Student: How does a binder grip a site where greasy side chains lie among charged ones, so that covering the first risks burying the second without partners? The target is EcfA3, the ATP-binding protein of a bacterial energy-coupling factor transporter.

Target: MEDYILKVEELNYNYSDGTHALKGINMNIKRGEVTAILGGNGVGKSTLFQNFNGILKPSSGRILFDNKPIDYSRKGIMKLRESIGIVFQDPDNQLFSASVYQDVSFGAVNMKLPEDEIRKRVDNALKRTGIEHLKDKPTHCLSFGQKKRVAIAGVLVMEPKVLILDEPTAGLDPMGVSEIMKLLVEMQKELGITIIIATHDIDIVPLYCDNVFVMKEGRVILQGNPKEVFAEKEVIRKVNLRLPRIGHLMEILKEKDGFVFDELDLTIGQARKTINSWKNKIFND

Starting minibinder: SRERVKAKARYLAVFFLQYKEYKLLLKSLDKFRKIFGLTEEEFLRIAEDLPPDYREEFKKIVRRYFR

Tutor: It has to match both shape and polarity. All structures and binding effects here are computed, so they are plausible guesses rather than measurements. Each round makes swaps in the parent, the best binder so far.

Student: Phe15 to Arg with Arg45 to Gln: good idea or bad?

Tutor: Good; predicted affinity rises, and this becomes the parent. On helix 1, Arg15 lies against target Arg81 and Phe106 as the ring did, despite the neighbouring positive charge. On helix 3, Gln45 only grazes target Asp17, which Arg45 leaned on. Binder Arg4 gains a hydrogen bond to target Gln89, but the contacts hardly explain the improvement.

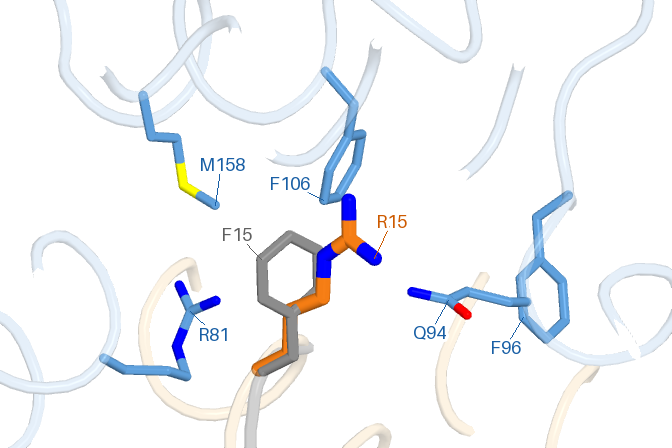
Phe15 to Arg near target Arg81 and Phe106, with the old side chain gray, the new one orange and target residues blue. Each close-up shows one of several predicted models, with close polar atoms joined by dashes; the text follows the consensus of the predictions, so the two can differ.

Student: Is complex formation favoured by Tyr11 to Phe, Leu12 to Tyr and Tyr19 to Gly?

Tutor: It is predicted to be unaffected, so the parent stays. Phe11 keeps target Ile55 and Phe88 covered, and Tyr12 adds a hydrogen bond to target Gln94's backbone. Gly19 gives up bonds to target Arg81 and Glu82. Gains and losses may cancel.

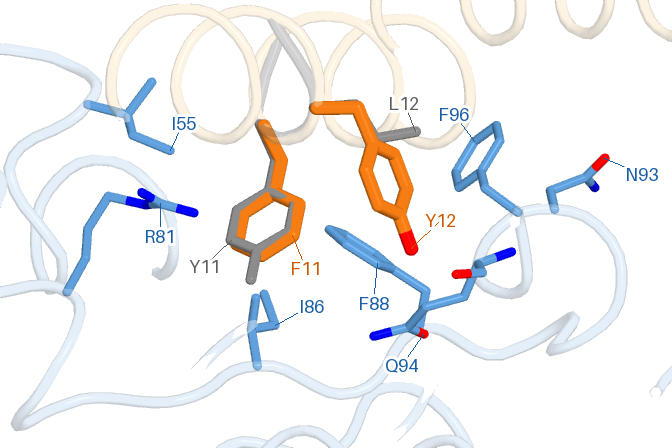
Tyr11 to Phe and Leu12 to Tyr near target Ile55, Phe88, Gln94 and Phe96.

Student: Val14 to Ile with Pro51 to Lys would impair recognition. True?

Tutor: True, and severely, in the prediction. Ile14 still meets target Ile55, but in the loop, Lys51 loses that residue and keeps only target Ile77. Binder Asp53 also loses a bond to target Arg74's backbone. Perhaps proline's rigidity holds this loop in place.

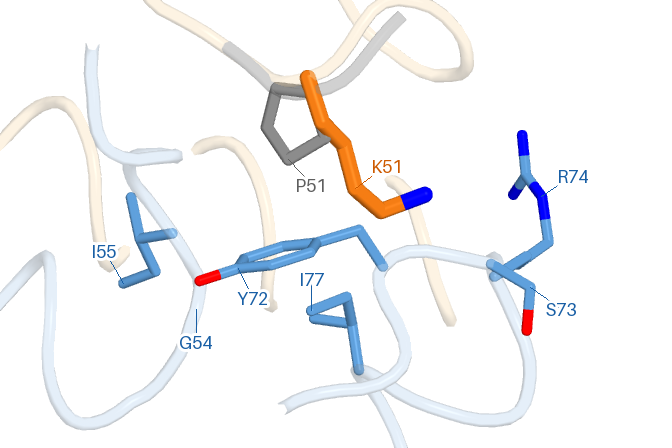
Pro51 to Lys near target Ile55, Arg74 and Ile77.

Student: Does binding survive Lys8 to Ala and Lys31 to Arg intact?

Tutor: Yes, modelled binding holds level, and the parent stays. Ala8 still touches target Phe88 and Asn93 but cannot bond to target Asp90's backbone. On helix 2, Arg31 keeps lysine's bond to target Asp92's backbone and adds one to target Leu95's, possibly compensating.

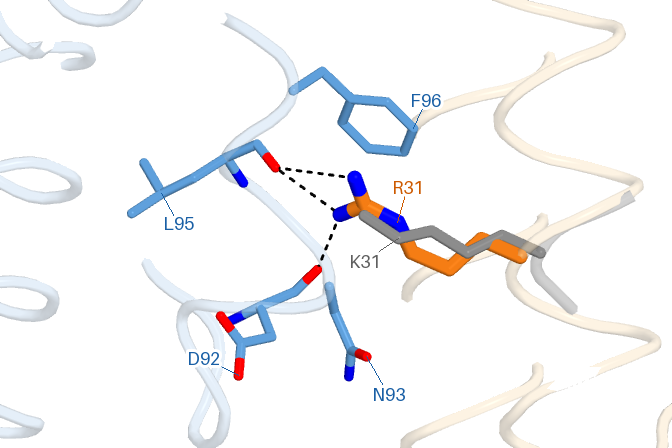
Lys31 to Arg near target Asp92, Leu95 and Phe96.

Student: What's the outcome of Leu12 to Phe and Tyr54 to Phe?

Tutor: No meaningful predicted shift, so neither is kept. Position 12 extends its reach from target Phe96 to target Phe88 and Gln94, without evident reward. On helix 4, either ring at 54 rests against target Arg74.

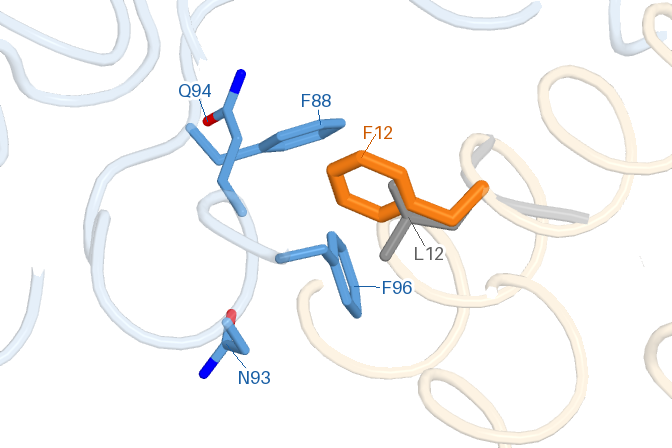
Leu12 to Phe near target Phe88, Gln94 and Phe96.

Student: Tyr19 to Asn with Glu21 to Ser: good idea or bad?

Tutor: Neither, really; computed binding holds steady and the parent remains. Asn19 loses the bonds to target Arg81 and Glu82, while Ser21, in a loop, loses one to target Asn110 and withdraws from target Phe106. Those bonds seem dispensable, perhaps because water replaces them.

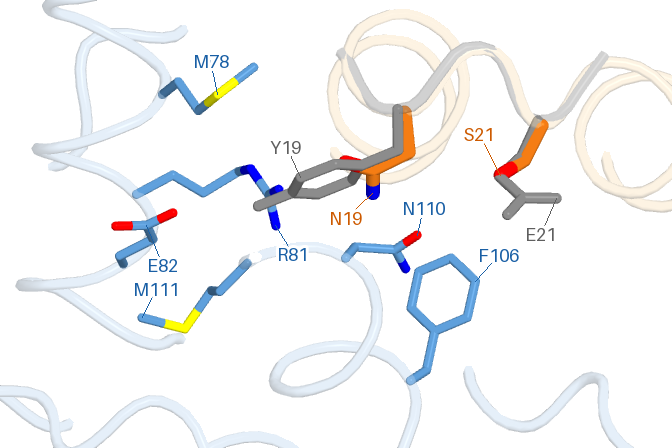
Tyr19 to Asn and Glu21 to Ser near target Glu82, Phe106 and Asn110.

Student: Do Leu12 to His and Lys31 to Arg favour or disfavour the complex?

Tutor: They favour it, by prediction, and both enter the parent. His12 keeps leucine's contact with target Phe96 and bonds to target Asn93's backbone. Arg31 again bridges the backbone of target Asp92 and Leu95. This target loop seems to suit hydrogen-bonding partners, though neither swap is tested alone.

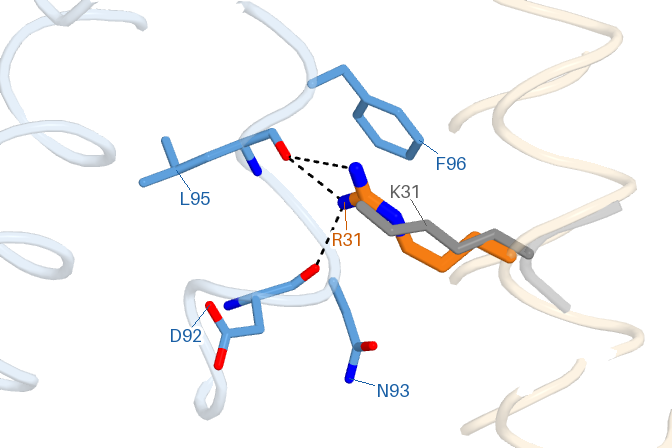
Lys31 to Arg beside target Asp92, Asn93, Leu95 and Phe96.

Student: Tyr11 to Glu with Gln45 to Asn would harm recognition. True?

Tutor: True; predicted binding falls sharply, and the binder cannot be placed reliably. Tyr11 sat among target Ile55, Ile86 and Phe88 and bonded to target Arg81, whereas Gln45 only brushed target Ser16. Putting a charge in that greasy patch is the likelier cause.

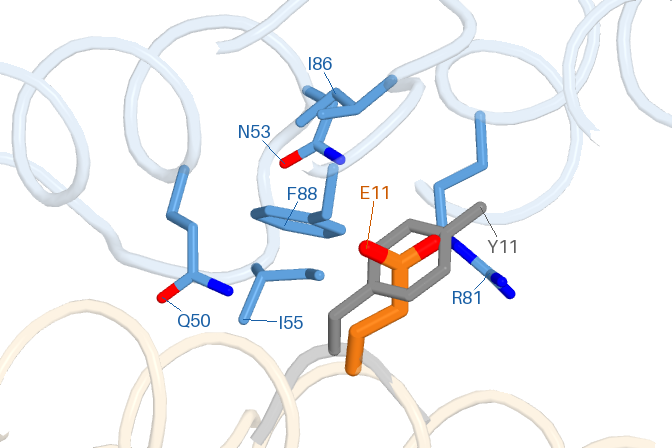
Tyr11 to Glu near target Ile55, Arg81, Ile86 and Phe88.

Student: Does binding come through Ser28 to Trp and Phe32 to Trp intact?

Tutor: No, it is expected to weaken. On helix 2, Ser28 touched only target Phe96; Trp28 spreads across target Asn93 to Phe96. Trp32 loses even phenylalanine's faint touch on target Asn93. Binder Arg10 and Tyr11 both leave target Ile55, suggesting that the bulk displaces helix 1.

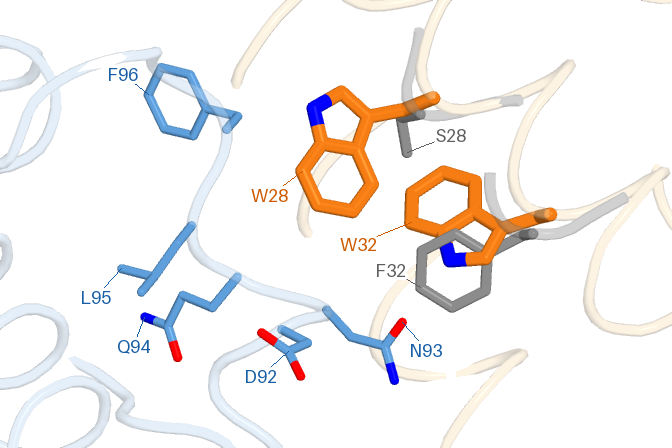
Ser28 to Trp and Phe32 to Trp near target Asn93, Gln94 and Phe96.

Student: What comes of Lys8 to Arg and Tyr19 to Pro?

Tutor: A reduction in predicted binding. Arg8 gains a bond to target Asp90's backbone, but Pro19 abandons target Met78, Glu82 and Phe106. Since Gly and Asn were tolerated there, proline may be distorting the end of helix 1.

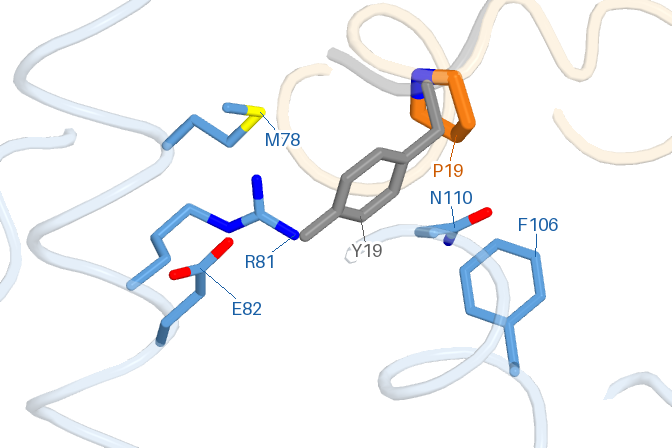
Tyr19 to Pro near target Met78, Glu82 and Phe106.

Student: Arg4 to Lys, Val14 to Arg and Asp49 to Glu: good idea or bad?

Tutor: Bad; computed binding drops steeply, with no dependable arrangement of the complex. In the parent, Arg4 pairs with target Asp166, Val14 covers target Ile55, and Asp49 bonds to target Tyr13 and Ser16. Altered reach or charge at any of them could be responsible.

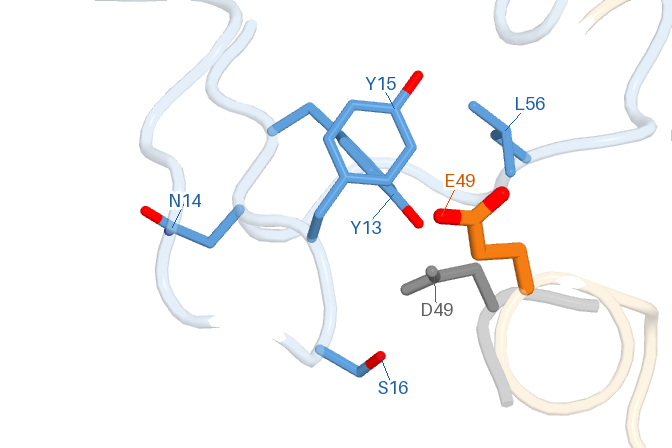
Asp49 to Glu, overlaid on the parent's pose, near target Tyr13, Tyr15 and Ser16.

Student: Is the complex favoured or disfavoured by Lys8 to Ala, Leu17 to Ile and Leu50 to Met?

Tutor: Favoured in the prediction, making this the parent. Ala8 retains target Phe88 and Asn93, while positions 17 and 50 still only skim target Arg74 and Ile55, respectively. Binder Arg4 and Ala7 settle against target Asp166 and Gln50, yet hydrogen bonds disappear elsewhere, so the cause is unclear.

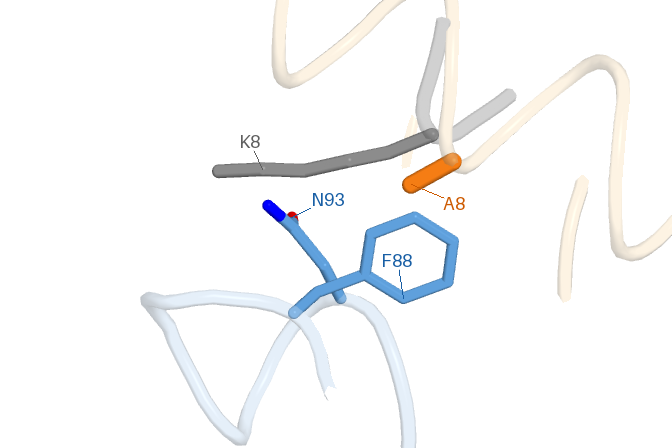
Lys8 to Ala near target Phe88 and Asn93.

Student: Tyr11 to Ile with Glu48 to Thr would impair recognition. True?

Tutor: True, as modelled. Ile11 keeps target Ile55 and Phe88 and gains target Gln50, but misses target Arg81 and Ile86. Thr48 sits more snugly against target Ser16. Greasiness at 11 may be insufficient without a ring's reach.

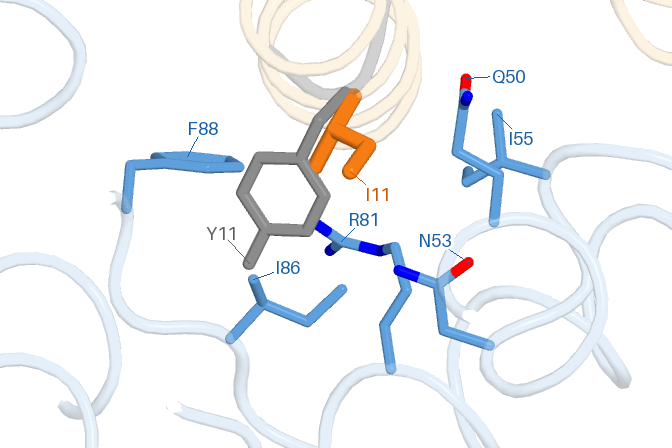
Tyr11 to Ile near target Ile55, Arg81, Ile86 and Phe88.

Student: Does binding survive Tyr19 to His and Arg31 to Ala?

Tutor: No, predicted binding weakens greatly. His19 loses the bonds to target Arg81 and Glu82. Ala31 loses those to the backbone of target Asp92 and Leu95, and scarcely reaches target Phe96. Earlier tolerance at 19 points toward position 31, without proving it.

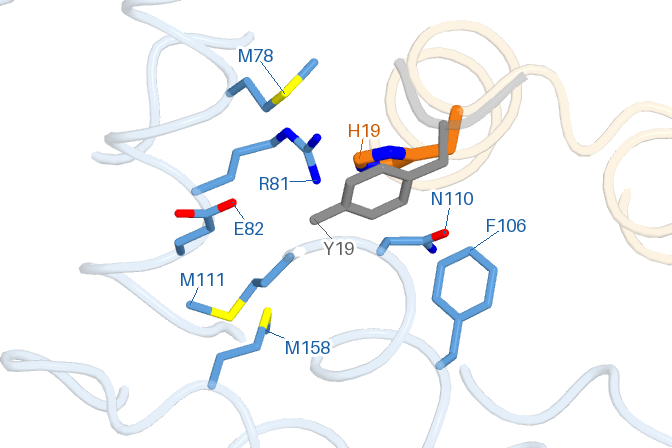
Tyr19 to His near target Met78, Arg81 and Glu82.

Student: What's the outcome of Ala7 to Trp and Tyr19 to Leu?

Tutor: A predicted reduction. Ala7 touched only target Gln50; Trp7 also presses on target Phe49, Ile86, Phe88 and their polar neighbours, possibly crowding them. Leu19 keeps target Phe106 and Asn110 but lacks tyrosine's hydrogen bonds. Either swap could contribute.

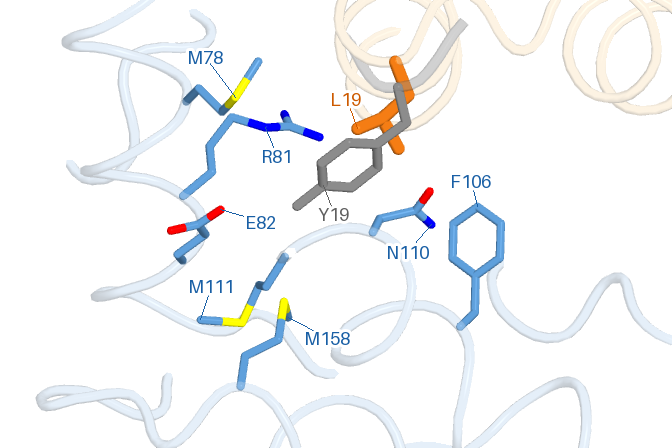
Tyr19 to Leu near target Arg81, Phe106 and Asn110.

Student: Which design is best overall?

Tutor: The parent from round twelve, predicted to bind far better than the start. It carries Lys8 to Ala, Leu12 to His, Phe15 to Arg, Leu17 to Ile, Lys31 to Arg, Arg45 to Gln and Leu50 to Met.

Its sequence: SRERVKAAARYHAVRFIQYKEYKLLLKSLDRFRKIFGLTEEEFLQIAEDMPPDYREEFKKIVRRYFR

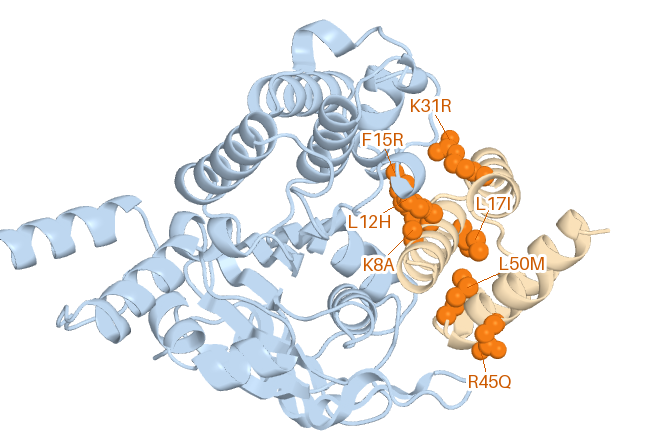
The final complex, with the target pale blue, the binder pale orange and changed side chains as orange spheres.

Student: So what does this target want?

Tutor: The predictions favour an aromatic ring at binder position 11, against target Ile55, Ile86 and Phe88, with compact Val14 and Pro51 nearby. They favour hydrogen-bonding His12 and Arg31 along the backbone of target Asp92 to Leu95. The best binder also keeps Arg4 paired with target Asp166, and Asp49 bonded to target Tyr13 and Ser16.

Grouped swaps leave individual blame uncertain, but the predictions discourage charge at binder positions 11, 14 and 51, tryptophan at 7, 28 and 32, proline at 19 and shortening Arg31. Extra contact alone does not ensure better predicted binding.